# Interface mutations in a minibinder against an Enterococcus faecium glycosyltransferase

Target glycosyltransferase: MQDKTTSSKKFITACRLDKQKNLPLMIDAIGKLIHEGYECELDIYGEGGLKTELESYINHNGLTEFVHLKEFTNKIHEKMQNAAGFVISSDYEGISNSMLEALAIGVPVIATDCPVGGARMYLGDRNEIGHLVECNNLDKLTDAMRRVLLDRESVVRKAQKGIKLRKELTSKNISNIWYEYLNQFF

Starting 70-residue minibinder: GVKEEMKELDKQIKREFKKKGVKEYPEIAVRIYKDAVEDALYAGINPIGIPSVKDFVEIVAKLVEKKKAR

In silico complex, binder last:
Amino acid sequence: MQDKTTSSKKFITACRLDKQKNLPLMIDAIGKLIHEGYECELDIYGEGGLKTELESYINHNGLTEFVHLKEFTNKIHEKMQNAAGFVISSDYEGISNSMLEALAIGVPVIATDCPVGGARMYLGDRNEIGHLVECNNLDKLTDAMRRVLLDRESVVRKAQKGIKLRKELTSKNISNIWYEYLNQFF
Amino acid sequence: GVKEEMKELDKQIKREFKKKGVKEYPEIAVRIYKDAVEDALYAGINPIGIPSVKDFVEIVAKLVEKKKAR
């Protein structure tokens, strides 16, 4: 298949299924986009104690055709490759490994600007690699996701920059990133 | 399972701190590291953005020494 853009309307996330990740906010954003007439989907990968609660939430909101709790996989890299965007809606988050993997693959990242600053460290200065959005703000999260659906030129530019980040994810560079991040707690 | 791997991680972290002679450090640093590992395990993610235990302990050791120098 020569054209890989046919799945450009699918958002993806991979995380522990717990309250910290605020997945209802992400699900609500998909619901809002669907109500506005956009075609999009959300695949949620991971395990955790809230799986049944999230299934009920998706069904109660009429979103079972659009939001999918996927089976656990250790091949998340393969699932990300054709995604329109990778989304993090957390109330708090350190350095998210799944965000770094999405960036390295070249998938657009949308992440909440939550304590304790992991997403801001990577996304905050110029929005050139991803979208940093206000925490717990459905409208802002939806706006960022909408822009990712509509602005294919921006998606390609950010993907190219994300691929360059892969070369910087060496053990030494990762150690430097963690040193700078942890320094704030010493 | 994940719980078993996290127990083994705890043991490994303690062993590496002993090897480095680091006895005092902010517990939040270890909690952040452990949370990152646990999140990756539950999400099925390769830990490309998480340092090895040895490297993590080295980072903490350097930061402890930096604080003492202030």

The site had a largely hydrophobic helical face, comprising target W178, Y179, Y181, L182 and F185 with the adjoining F186, which met helices 2 and 3 of the binder. The loop between those helices lay against target N97, while acidic residues of helix 2 faced target R16 and K21.

All structures and outcomes reported here were computed, and no affinity was measured. Each variant was made from, and compared with, the working design, meaning the best binder up to that point.

## 1. Positions 63 and 67

The binder was modified in helix 3 through L to E at position 63 and K to F at position 67, and its predicted affinity held steady. E63 lost leucine's contact with target L182, but stayed against Y179, N183 and F186 and hydrogen-bonded to the N183 backbone. F67 rested on target F186, which lysine had only grazed. These gains may have offset the lost hydrophobic contact. Neither mutation was kept.

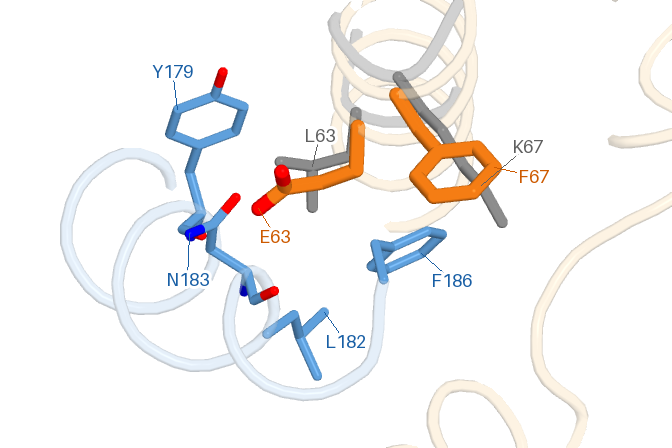
L to E at position 63 and K to F at position 67 near target Y179, L182, N183 and F186, with old side chains gray, new ones orange and target residues blue. These views use one predicted model apiece and draw its polar contacts as dashes; the discussion ignores those that don't recur across predictions.

## 2. Positions 26 and 28

P to D at position 26, in a loop, with I to H at position 28, in helix 2, was neutral for predicted binding. The new residues met target F186 and F185, respectively, as their predecessors had. Binder V60 and V64 left F186, and I48 lost its backbone hydrogen bond to target N97. Positions 26 and 28 thus appeared to tolerate polar side chains, but the working design stayed unchanged.

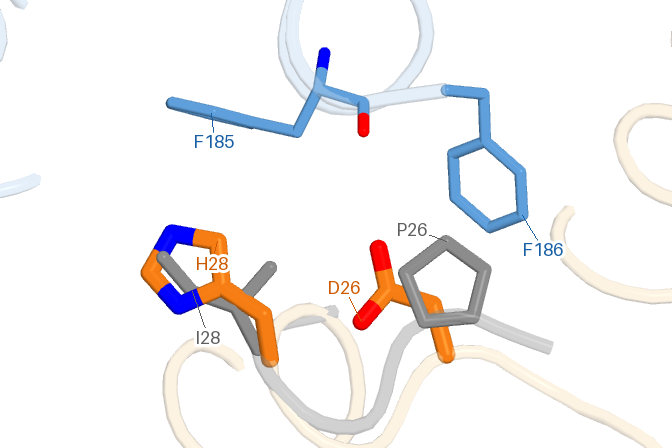
P to D at position 26 and I to H at position 28, beside target F185 and F186.

## 3. Positions 32 and 67

I to F at position 32 with K to Y at position 67 was worth a look, because it scarcely moved predicted binding. In helix 2, I32 had nestled among target W178, Y181, L182 and F185, whereas the larger ring kept only F185 and reached V116. Y67 lay against target N183 and F186 and hydrogen-bonded to N183, possibly compensating. The pair was not retained.

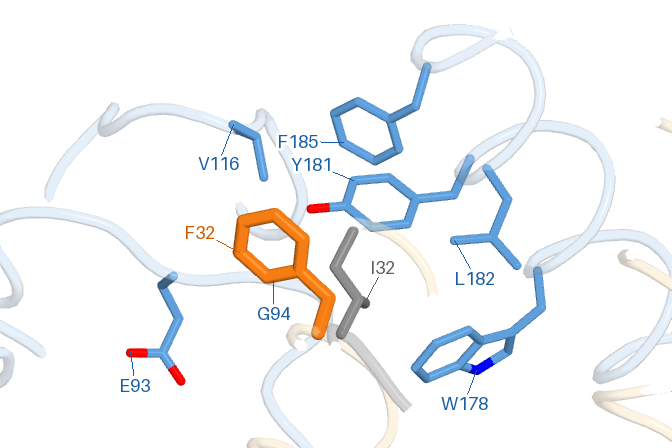
I to F at position 32, with target V116, W178, Y181, L182 and F185.

## 4. Positions 45 and 46

Predicted affinity following I to T at position 45 and N to S at position 46, with the working design as reference, increased. In this loop, I45 had rested against target I76, N97 and S98. T45 kept I76 and S98, reached E101 and hydrogen-bonded to N97, while S46 preserved asparagine's backbone bond to N97. Binder A40 also met N97, although D39 lost its salt bridge to target R16.

Threonine offers both a methyl group and a hydroxyl, which plausibly suited this partly polar patch, though its contribution was not isolated. Both mutations entered the working design.

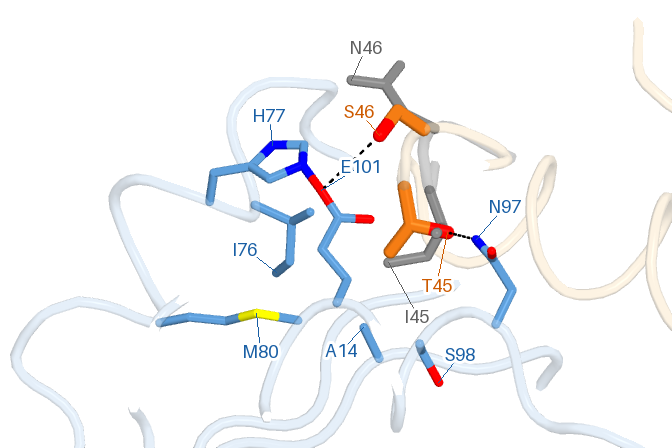
I to T at position 45 and N to S at position 46, with target I76, N97, S98 and E101.

## 5. Positions 29 and 39

The binder was altered in helix 2 through A to M at position 29 and D to W at position 39, and its predicted affinity fell sharply. M29 added target L182 to alanine's contact with F186. D39 had formed a salt bridge with target K21, despite the nearby negative charge of E93. W39 spread across target A14, C15, K21, E93, S96 and S98 and hydrogen-bonded to E93. The broader contact probably could not repay the lost ion pair, and the variant was discarded.

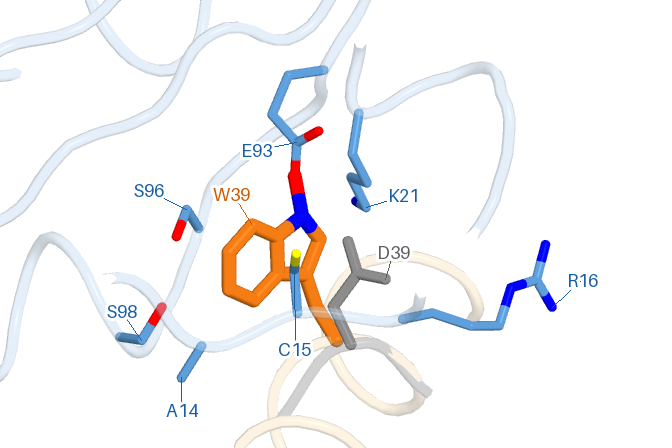
D to W at position 39, with target A14, C15, K21, E93, S96 and S98.

## 6. Positions 45 and 51

T to R at position 45 with P to F at position 51 was strongly unfavorable for predicted binding. R45 gave up threonine's snug fit and its hydrogen bond to target N97, only brushing F72 and I76, and binder A40 and S46 also lost N97. F51 kept proline's contacts with target I174 and W178. Arginine may have been too long for its niche, although removing proline could also have loosened the loop. Neither mutation was kept.

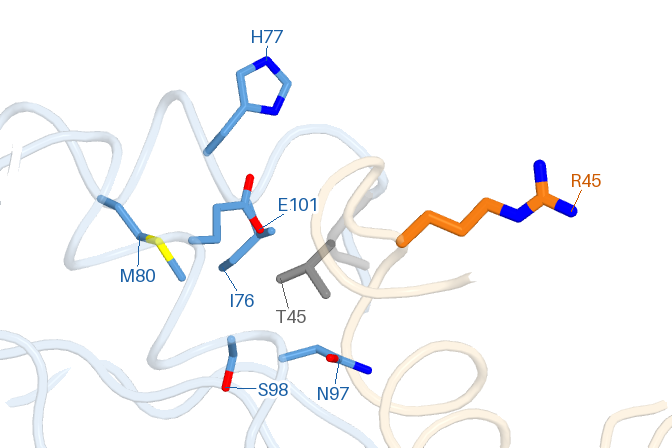
T to R at position 45, with target I76, N97, S98 and E101.

## 7. Positions 50 and 56

I to F at position 50 with F to S at position 56 merited a look, as it left predicted binding about the same. In the loop, F50 retained isoleucine's contact with target N97 and added W178. In helix 3, serine lost phenylalanine's contact with target L182 and found no lasting partner. One aromatic contact may have made up for the other. The working design was unchanged.

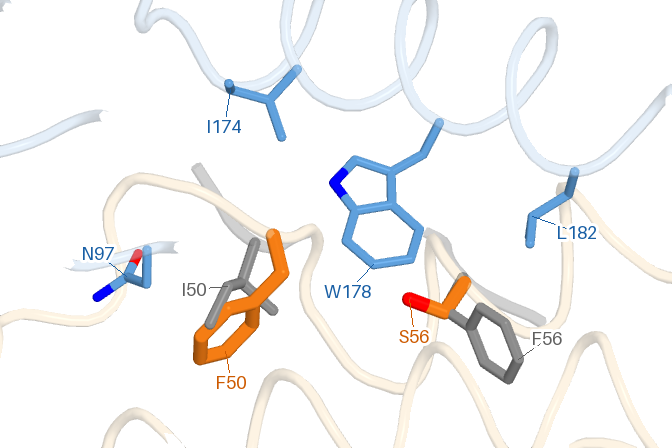
I to F at position 50 and F to S at position 56, with target N97, W178 and L182.

## 8. Positions 46 and 47

Relative to the working design, predicted affinity following S to P at position 46 and P to E at position 47 decreased. P46 kept the backbone hydrogen bond to target N97 and added contact with E101, while E47, like proline before it, only skimmed N97. These contacts did not explain the decline. Shifting the proline may have strained the loop, and the variant was dropped.

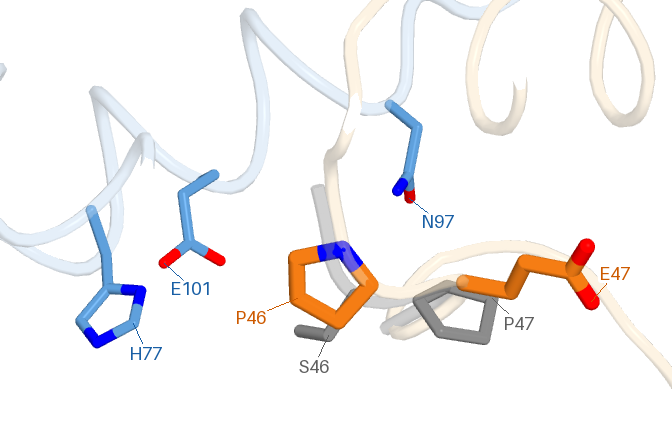
S to P at position 46 and P to E at position 47, near target N97 and E101.

## 9. Positions 32 and 51

It was through I to T at position 32 and P to K at position 51 that the binder was modified, and its predicted affinity fell. T32 hydrogen-bonded to target Y181 but lost W178, L182 and F185, and K51 abandoned target I174 and W178. Binder A40, T45 and S46 also lost their interactions with target N97. Polar side chains seemed poorly matched to this hydrophobic face, though the blame could not be divided. Neither was retained.

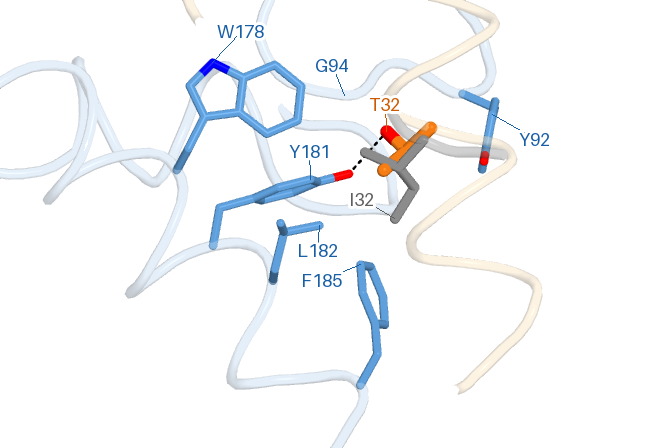
I to T at position 32, with target W178, Y181, L182 and F185.

## 10. Positions 38 and 39

E to L at position 38 with D to T at position 39 was markedly unfavorable for predicted binding. These helix 2 acids had paired with target R16 and K21, respectively, and their uncharged replacements made only glancing contact. Binder D35 also came near target E93, a potentially repulsive arrangement. Together with variant 5, this suggested that the basic patch needed complementary negative charge. Both acids were left in place.

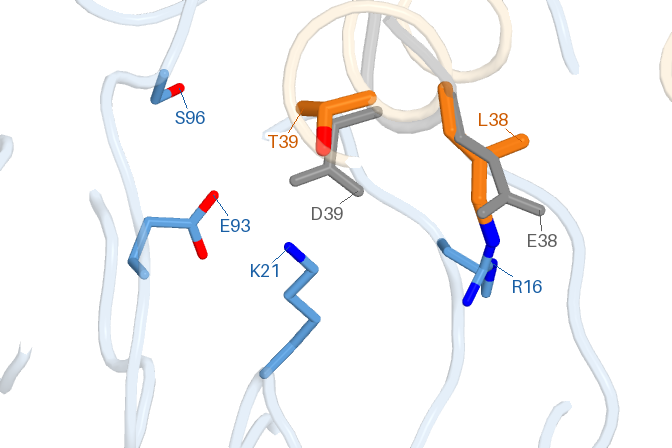
E to L at position 38 and D to T at position 39, with target R16, K21, E93 and S96.

## 11. Positions 50 and 60

I to V at position 50 with V to L at position 60 was worth a look, because it impaired predicted binding. V50 in the loop still touched target N97, and L60 in helix 3 still touched target F186, although binder A29 lost F186. The contacts offered no clear explanation for the cost of these conservative mutations, which were rejected.

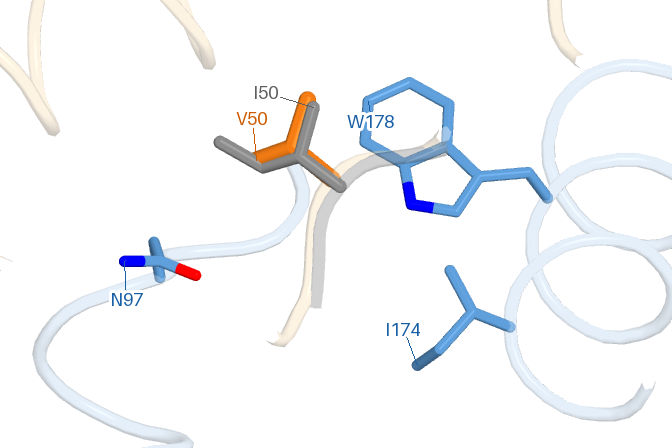
I to V at position 50, with target N97, I174 and W178.

## 12. Positions 59 and 67

Predicted affinity following I to Y at position 59 and K to I at position 67, against the working design, decreased steeply. In helix 3, I59 had fitted against target S175, W178 and Y179. Tyrosine hydrogen-bonded to S175 and kept W178, but traded Y179 for L182, which binder I32 lost. I67 met target F186, as the tolerated F67 and Y67 had, so crowding by Y59 seemed the likelier cause. The variant was discarded.

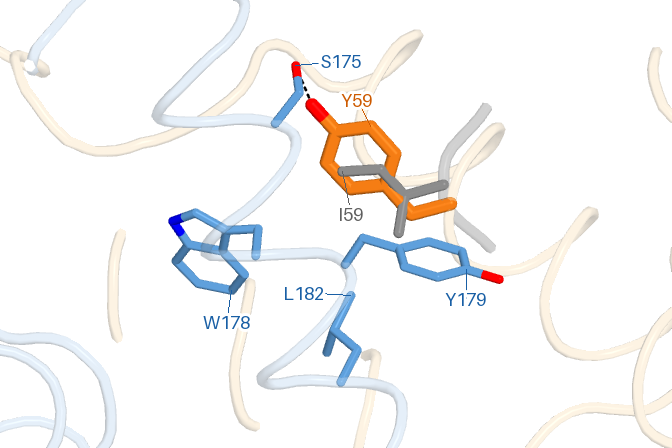
I to Y at position 59, with target S175, W178, Y179 and L182.

## 13. Positions 43 and 63

The binder was changed through A to S at position 43 and L to P at position 63, and its predicted affinity fell. S43, in helix 2, preserved alanine's contact with target A14. P63 lost leucine's hold on target Y179, L182, N183 and F186. Because glutamate had been tolerated here in variant 1, proline's short reach and tendency to disrupt helices were plausible causes. Neither mutation was kept.

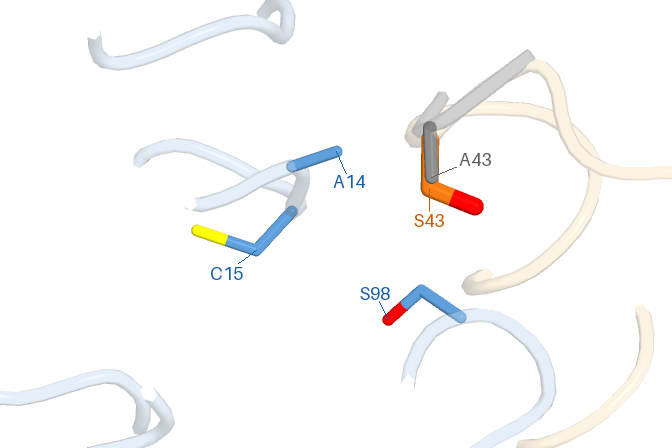
A to S at position 43, with target A14, C15 and S98.

## 14. Positions 29 and 62

A to M at position 29 with K to R at position 62 was neutral for predicted binding. M29 again bridged target L182 and F186, and in helix 3, R62 lay against target Y179, which lysine had only brushed. Binder V60 and V64 lost F186, perhaps cancelling these gains. The pair was not adopted, but the tolerance of M29 pointed to W39 as the main liability in variant 5.

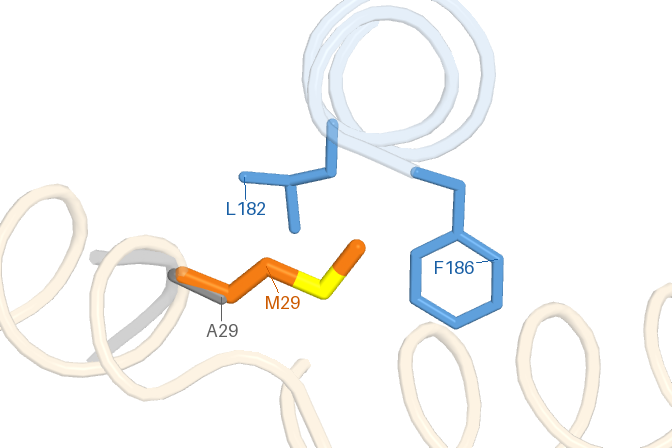
A to M at position 29, with target L182 and F186.

## 15. Positions 29 and 47

A to L at position 29 with P to M at position 47 deserved a look, because it improved predicted binding. L29 contacted target L182 in place of F186, while M47, like proline, only grazed target N97. Binder D35 and D39 gained salt bridges to target R16, and K67 met F186, although binder I28, I32 and I48 lost interactions with target F185, W178 and N97, respectively.

Leucine may have fitted the hydrophobic face well, but M29 had also reached L182 without a net gain, and a change in loop shape could have contributed. Both mutations were carried forward.

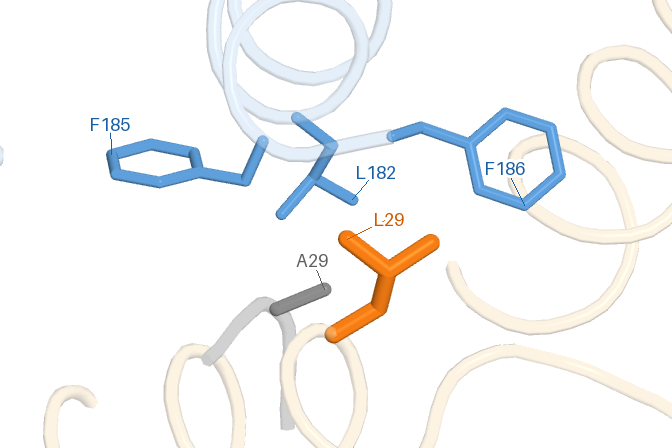
A to L at position 29, with target L182, F185 and F186.

## The final design

Variant 15 was the best overall, combining L29, T45, S46 and M47. Its interface was modelled with confidence, and its predicted binding was far better than that of the starting design.

Final sequence: GVKEEMKELDKQIKREFKKKGVKEYPEILVRIYKDAVEDALYAGTSMIGIPSVKDFVEIVAKLVEKKKAR

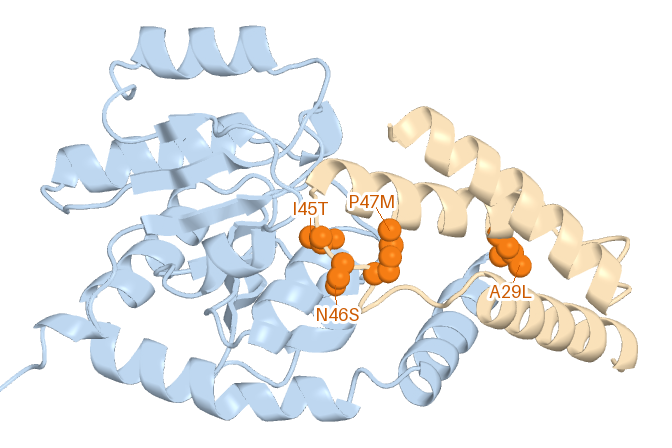
The final complex, with the target pale blue, the binder pale orange and side chains that differ from the start as orange spheres.

## What the predictions favor

Against the hydrophobic face around target W178 and L182, the predictions favored aliphatic side chains at binder positions 29, 32, 59 and 63, with proline at 51. Near target N97 and E101, they favored small hydroxyl-bearing residues at 45 and 46, in a loop able to form backbone hydrogen bonds. Opposite target R16 and K21, they favored acids at 38 and 39. Positions 26, 28, 62 and 67 appeared more permissive.

Since mutations came in pairs, individual liabilities remain inferences. The predictions argued against removing the acids, placing long or bulky residues at 45 or 59, making 32 and 51 polar together, and introducing proline at 46 or 63. Extra contacts alone did not ensure better predicted binding; matching the size and charge of each patch appeared to matter more.